Mutating a minibinder against an ATP-dependent DNA ligase

The target, an ATP-dependent DNA ligase or one domain of it: MLEEYEKKRDFAKTSEPPAGGSIKNSDKPVFVVQRHDASHLHYDFRLEIDGVLKSWAVPKQPPKKAGIKRLAIQTEDHPLEYADFEGEIPEGEYGAGKVEIWDKGTFELRKREEKEIVVTLEGGELKGDYVLIRTKYGTEGKGWLFFKKAD

The starting binder, 71 residues long: QKVERFAKYLDEENRPEFIRLVEKAEKGELSEEEVMDLRILFMEIYDNIEDEEEQEQLLAFMDRVLAKHNR

The two are predicted to dock like this:
């Protein structure tokens, strides 16, 4: 689950947390959205599922309104400690640039299937039901559509 | 030909990078950082396409381009 995370990083050079730590203070699973000011600005959406942060890159802030669908690319799982990470990743390292928390909160897992995840987010910016649906053209299921559910 | 068609959905300053990264991807020569850069550019293109059929064509193209880096 975290092998790819560790493979891409040199922990002697980055302040990102290594795998194997734990955050044991949460009664509900957490989500975080991190703004990643890298060579190409993007946002990382992460959900605490199965003891890790399942993670997706998105090109812009997750939408606050229904009717907007973002293409999201699933990336490697992250350790739970990453939900609190803010800092600078040095030039030359994977993901060089500034990481800051844009939104953070808890969620309820409504549905989890191979091609569909539905959550109710309880964050500062993101509230309500959100859907991730895998696209039919994702070779390993990495391409998803991410959107807020209409009421 | 498709690469140039889809590049037009990007700001002009990003078009040469997109084309270059697609060429490297087809040869399996992207670094981990370059794979992410290319994915972000694909996501930006997708966001600017309104036509559903063209969106599907982009996703199929993306799969083909990144085939050597999908694991």
């Amino acid at each position: 689950m975290l092998e790819e995370y560790e493979k891409k990083r040199d922990f002697a050079k980055t302040s990102e947390p290594p795998a194997g730590g734990s955050i044991k203070n949460s009664d509900k699973p957490v989500f975080v959205v991190q703004r990643h000011d890298a060579s190409h600005l993007h946002y990382d959406f992460r959900l605490e599922i199965d003891g890790v942060l399942k993670s997706w890159a998105v090109p812009k802030q997750p939408p606050k309104k229904a009717g907007i669908k973002r293409l999201a690319i699933q990336t490697e799982d992250h350790p739970l400690e990453y939900a609190d990470f803010e800092g600078e990743i040095p030039e030359g390292e994977y993901g060089a640039g500034k990481v800051e928390i844009w939104d953070k909160g808890t969620f309820e897992l409504r549905k989890r299937e191979e091609k569909e995840i539905v959550v109710t987010l309880e964050g500062g910016e993101l509230k309500g039901d959100y859907v991730l649906i895998r696209t039919k053209y994702g070779t390993e299921g990495k391409g998803w559509l991410f959107f807020k559910k209409a009421d | 030909q498709k690469v140039e068609r889809f590049a037009k959905y990007l700001d002009e300053e990003n078009r040469p990078e997109f084309i270059r990264l697609v060429e490297k991807a087809e040869k399996g020569e992207l670094s981990e950082e370059e794979v992410m850069d290319l994915r972000i550019l694909f996501m930006e293109i997708y966001d600017n396409i309104e036509d559903e059929e063209e969106q599907e064509q982009l996703l199929a193209f993306m799969d083909r381009v990144l085939a050597k880096h999908n694991r």

The site combined a largely nonpolar patch on the target's strands (A57, V58, L71, A72, I73, L145) with loops bearing H40, K60, Y94, Y137 and T139. The binder met it mainly through helices 3 and 4. All structures and changes in binding described here were computed, not measured. Each variant was made from the incumbent, the best design to that point, and compared with it.

1. E32R/D47A altered two acidic residues in binder helix 3. E32 had formed a salt bridge with target K8 and packed against Y94, while D47 had paired with target K60 and R70. Predicted affinity fell sharply, and the starting design was kept. The variant could not be placed on the target with confidence. Lost charge pairing was a plausible cause, but this variant could not separate the two mutations.

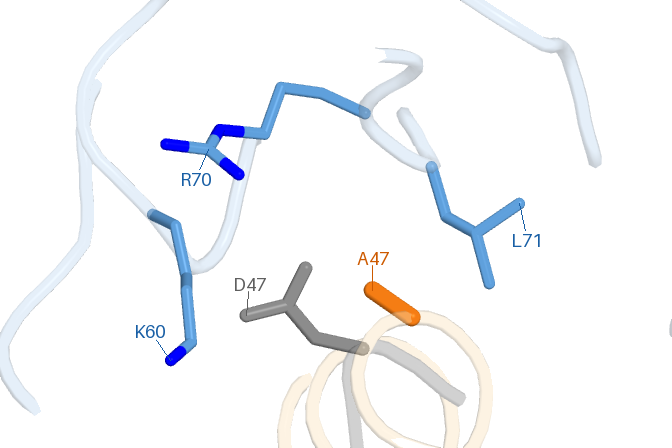
D47A beside target K60, R70 and L71, with the old side chain gray, the new one orange and target residues blue. Here and below, any dashes link polar atoms that lie close in one sampled model; the discussion ignores those that don't recur across predictions.

2. Y46F removed the hydroxyl from a helix 3 ring that rested on target L71 and L145. The modelled interface was likely better than the incumbent's, and Y46F was carried forward. Phenylalanine touched the same leucines, which offer no side-chain hydrogen bonds, so it probably spared the cost of partly burying a polar group.

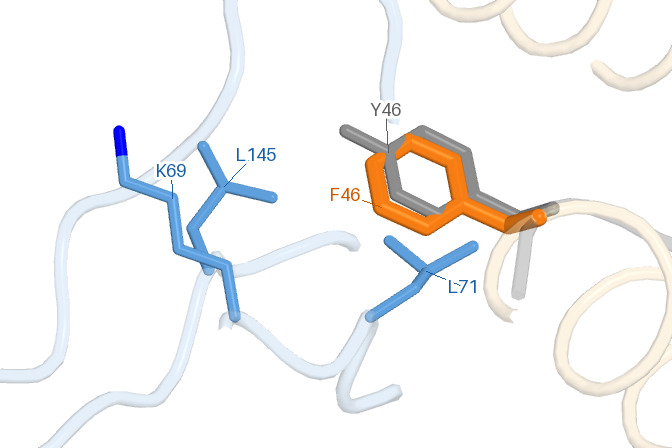
Y46F with target K69, L71 and L145.

3. I40V/Q57D shortened binder I40, which packed against target H40 and H42, and replaced Q57, a helix 4 residue with no steady target contact. The predicted verdict was neutral, and neither mutation was kept. Valine still reached both histidines, and D57 made no lasting contact. Binder M43 lost its contact with target A72, and binder R71 its hydrogen bond to target E140, at no evident net cost.

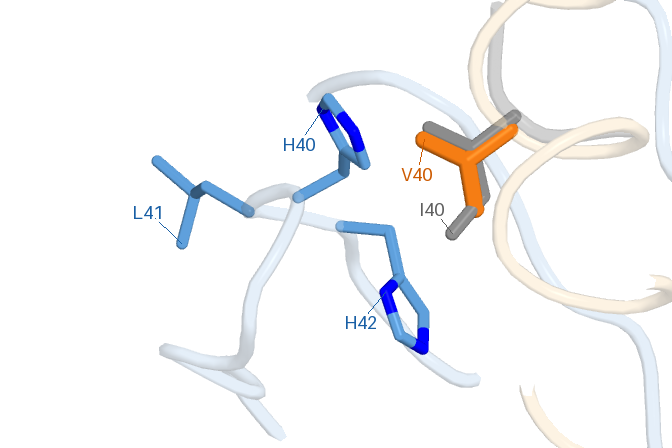
I40V with target H40, L41 and H42.

4. D63S replaced a helix 4 aspartate that hydrogen-bonded to the backbone of target T139. Variant and incumbent were predicted to bind about equally, so the incumbent stayed. Serine only grazed target G138 and T139, suggesting that the bond added little overall.

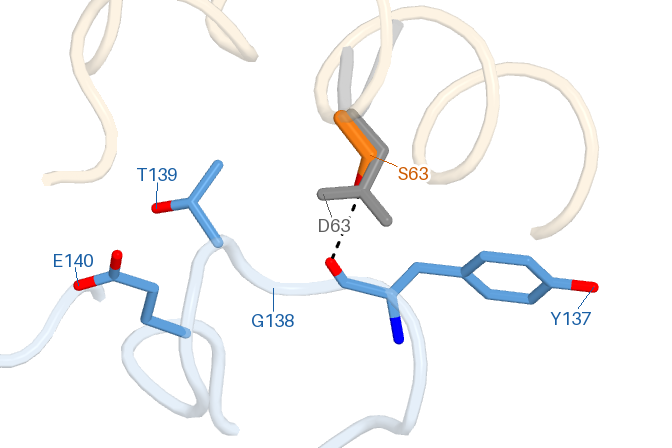
D63S beside target Y137 through E140.

5. D37H changed a helix 3 residue that hydrogen-bonded to target S39 and packed against H40. The binder bearing it underperformed the incumbent in the prediction and was dropped. The new histidine packed against target H40 and bonded to it instead of S39, while binder E17 and L41 both lost contact with H40. The bulkier ring seemed to disrupt a group of interactions that aspartate had allowed.

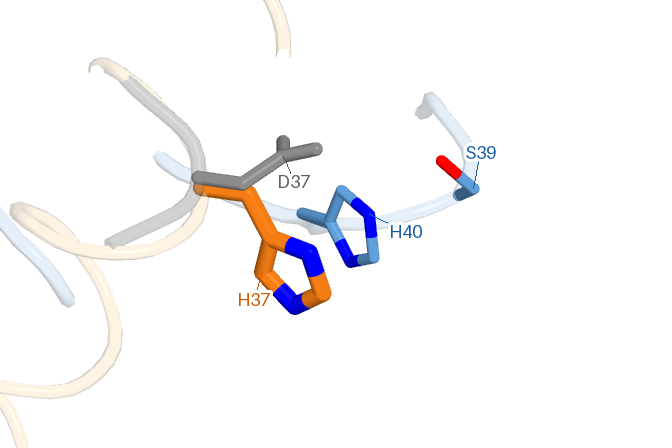
D37H with target S39 and H40.

6. E44N substituted a shorter, neutral amide for a helix 3 glutamate that grazed target L41 and P59. Incorporating it raised predicted affinity, and it joined Y46F in the incumbent. N44 lightly touched target P59 and K60, and binder L66 lost its packing against target T139. These contacts did not explain the gain, although a later model showed N44 hydrogen-bonded to target K60.

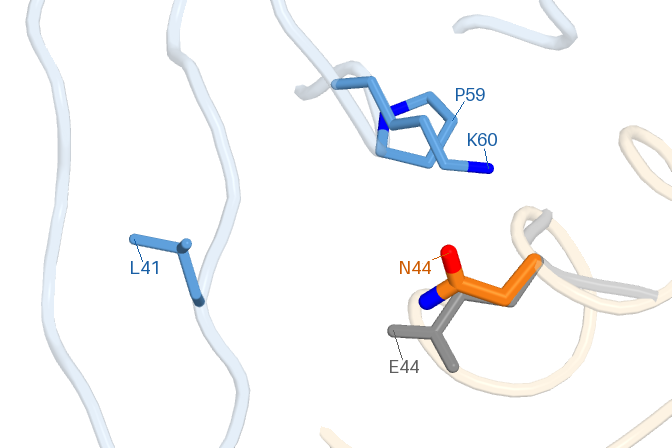
E44N with target L41, P59 and K60.

7. E33N/R39Y changed two helix 3 residues. E33 had hydrogen-bonded to the backbone of target G95, and R39 had packed against target I73, close to the like charge of K142. Predicted affinity increased, and both mutations were carried forward. N33 bonded to the backbone of target E93 and G95 and packed against Y94, while Y39 kept the I73 contact and bonded to target T139. Binder E56 also engaged target Y137, though D47, L59 and M62 lost some packing. Added hydrogen bonds and relief of charge repulsion may both have helped, but neither mutation could be credited alone.

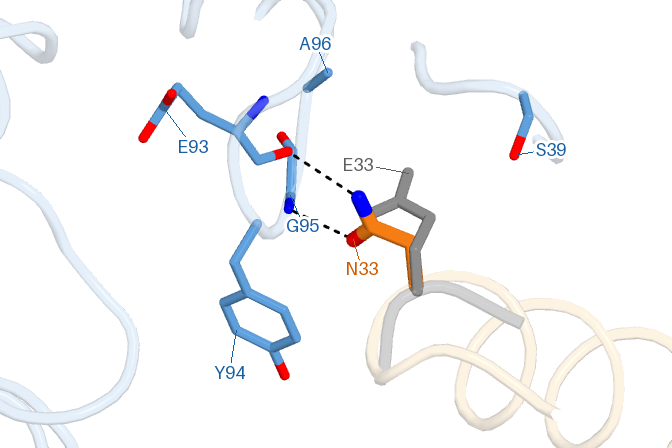
E33N with target S39 and E93 through A96.

8. N33L put a nonpolar side chain of similar size in place of the asparagine bonded to the backbone of target E93 and G95. The modelled interface was likely worse than the incumbent's, so N33 stayed. Leucine still packed against target Y94 but could not make those bonds, which probably accounted for the loss. Binder E32 also lost contact with Y94, while binder N70 gained a hydrogen bond to target T139.

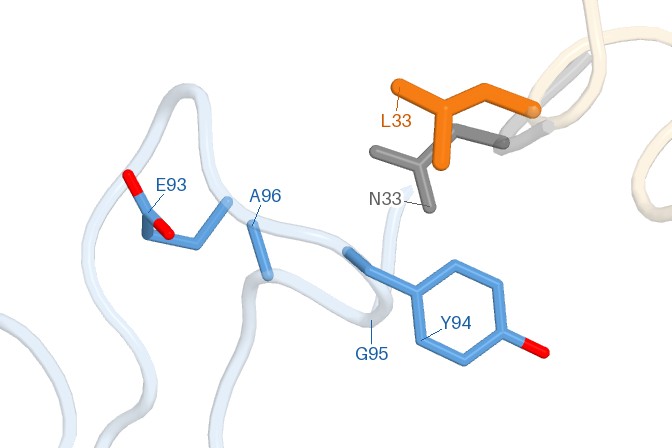
N33L beside target E93 through A96.

9. E23K reversed a charge in binder helix 2, at a position with no steady target contact. The computed verdict was neutral, and the incumbent stood. The lysine found no partner either, and presumably lay too far from the target to matter.

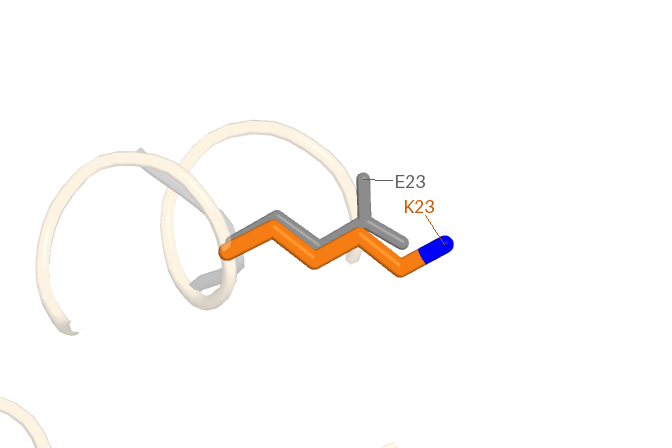
E23K, with no target residue near enough to draw.

10. H69D replaced a binder loop residue that only brushed target T139. Set against the incumbent, the variant was predicted to bind about as well, and was not kept. D69 had no steady contact, while binder M62 regained its packing against target I73. The histidine's marginal contact appeared dispensable.

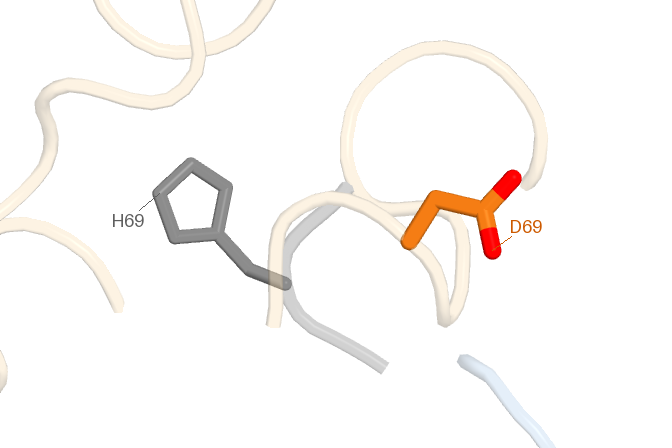
H69D, with the old binder laid onto the new pose and no target residue near enough to draw.

11. N70D added a charge to the next loop residue, which packed against target T139. The binder bearing it was predicted to perform like the incumbent, which remained. D70 kept that packing but sat near the like charge of target E140. Any repulsion seemed small, perhaps because target K142 was also nearby.

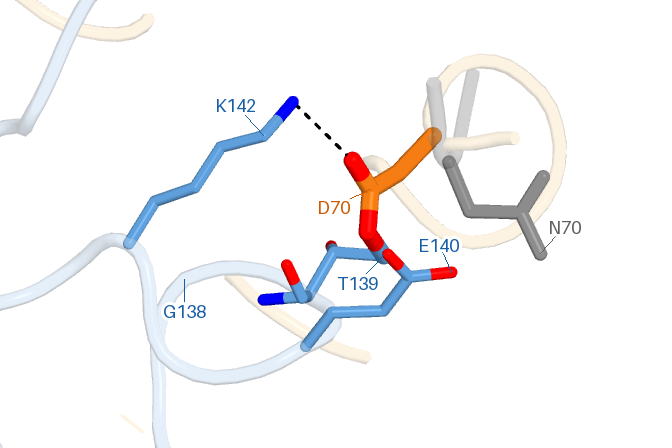
N70D with target G138, T139, E140 and K142.

12. I40V, this time alone, trimmed the binder side chain lying against target H40 and H42. Incorporating it left predicted affinity essentially unchanged, and I40 was retained. Valine again touched both rings, suggesting that isoleucine's extra carbon contributed little.

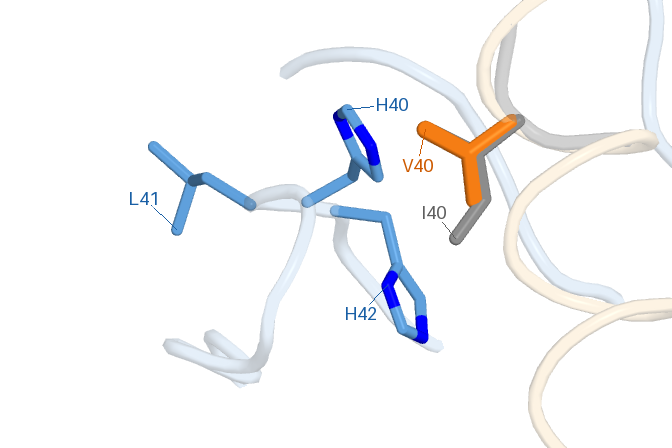
I40V on its own, with target H40, L41 and H42.

13. D63W placed a large aromatic residue at binder position 63, where aspartate now packed against target Y137 and bonded to the backbone of G138 and T139. Predicted affinity was maintained, and the incumbent stayed. Tryptophan kept only the Y137 contact. Binder L59, A60 and M62 gained packing, while Y39 lost its bond to target T139 and E56 its packing against target Y137. These changes may have cancelled, but the similar result with serine suggested a tolerant position.

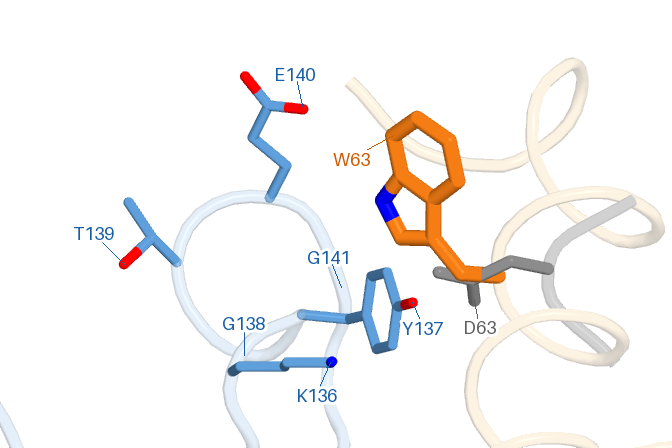
D63W beside target K136 through G141.

14. E32R, now alone, reversed the charge of the binder residue that paired with target K8 and packed against Y94. The modelled interface was likely as good as the incumbent's, and E32 stayed. Arginine packed against target K8 and Y94 and bonded to the backbone of K7, perhaps making up for the salt bridge. This pointed to D47A as the main cause of the large loss in variant 1, although the incumbent had since changed.

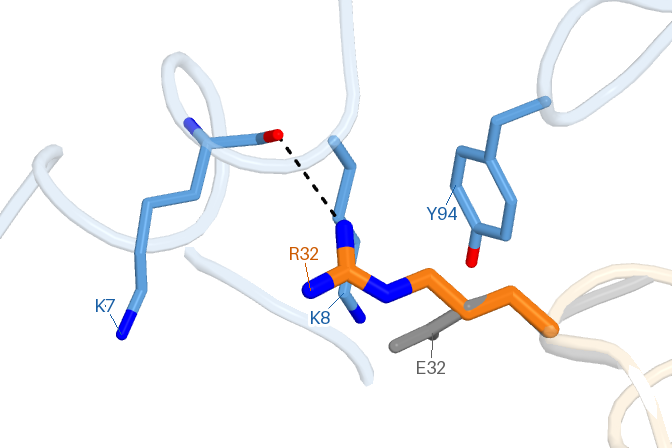
E32R with target K7, K8 and Y94.

15. L41Y enlarged a helix 3 residue that packed against target H40. The predicted verdict was neutral, and the mutation was not kept. Tyrosine touched the same histidine and found no new partner, which may explain why its bulk brought no gain. Binder M62 gained packing against target I73, while E17 lost its packing against target H40 and Y39 its bond to target T139.

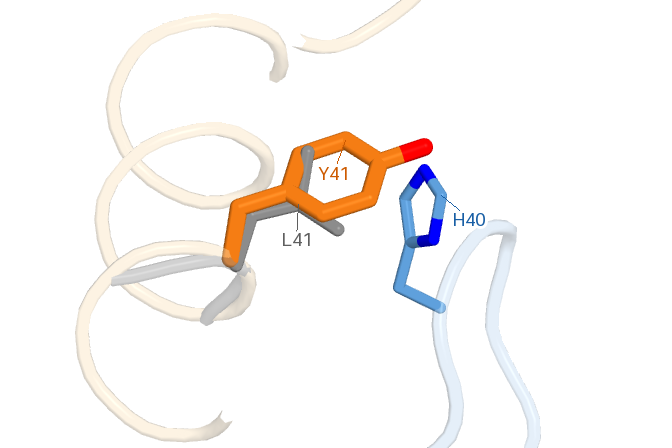
L41Y with target H40.

16. L41V instead shortened the binder leucine resting on target H40. Variant and incumbent were expected to bind about equally, so leucine remained. Valine scarcely reached the histidine. With larger and smaller residues both tolerated, this contact appeared to contribute little.

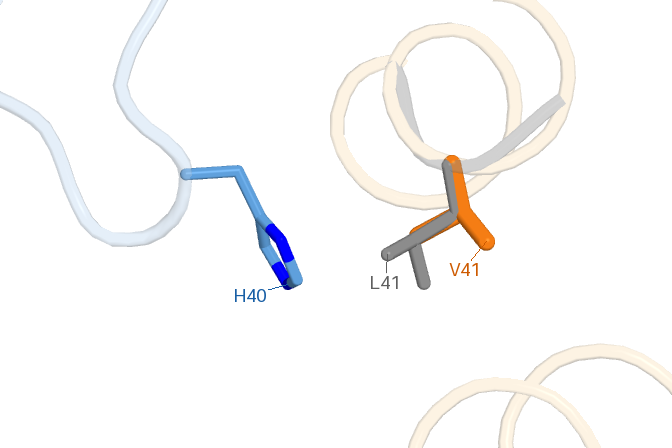
L41V with target H40.

17. E32R/E52D changed binder E32, which engaged target K8 and Y94, and shortened E52, a helix 4 residue salt-bridged to target K69. The binder bearing both matched the incumbent in the prediction, and neither was adopted. R32 repeated its earlier contacts, and D52 kept the salt bridge, suggesting that either acid could serve. New contacts from binder F46 and Q55 to target K69, and a bond from N70 to target T139, brought no evident gain.

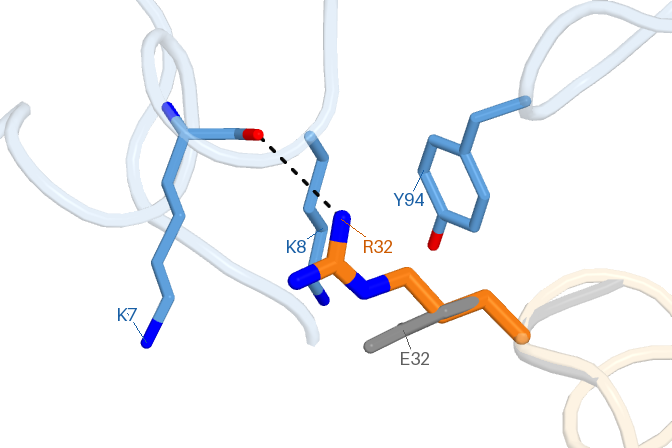
E32R in the double variant, with target K7, K8 and Y94.

The best design overall was variant 7, which carried E33N/R39Y/E44N/Y46F. It had a confidently modelled interface and was predicted to bind far better than the starting binder.

Its sequence: QKVERFAKYLDEENRPEFIRLVEKAEKGELSENEVMDLYILFMNIFDNIEDEEEQEQLLAFMDRVLAKHNR

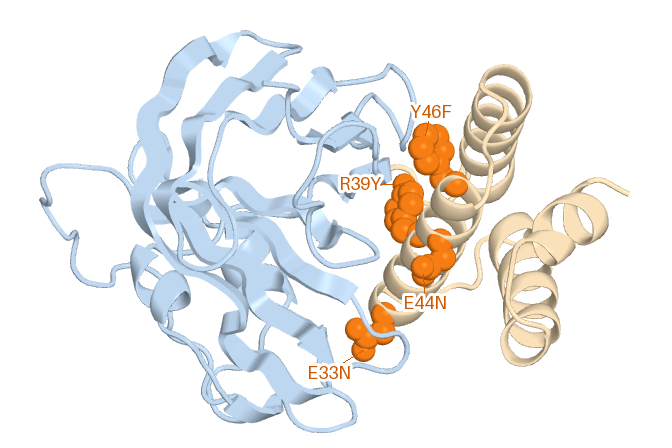
The final complex, with the target pale blue, the binder pale orange and the side chains that differ from the start as orange spheres.

The predictions favored a nonpolar center surrounded by well-matched polar groups. Binder M43, F46 and L59 covered the patch around target L71, with phenylalanine preferred to tyrosine at position 46; M43 and L59 were never varied. Around this center, the models favored asparagine at binder position 33 for the backbone of target E93 and G95, aspartate at 37 for target S39 and H40, and asparagine at 44 beside target K60. Tyrosine at 39, against target I73 and T139, was favored only as part of a pair with N33. An acid at 47, facing target K60 and R70, appeared important, though it was never tested alone.

Binder positions 23, 32, 40, 41, 52, 57, 63, 69 and 70 tolerated the substitutions tried without predicted gain. The predictions argued against leucine at 33, histidine at 37 and, less directly, removing the charge at 47.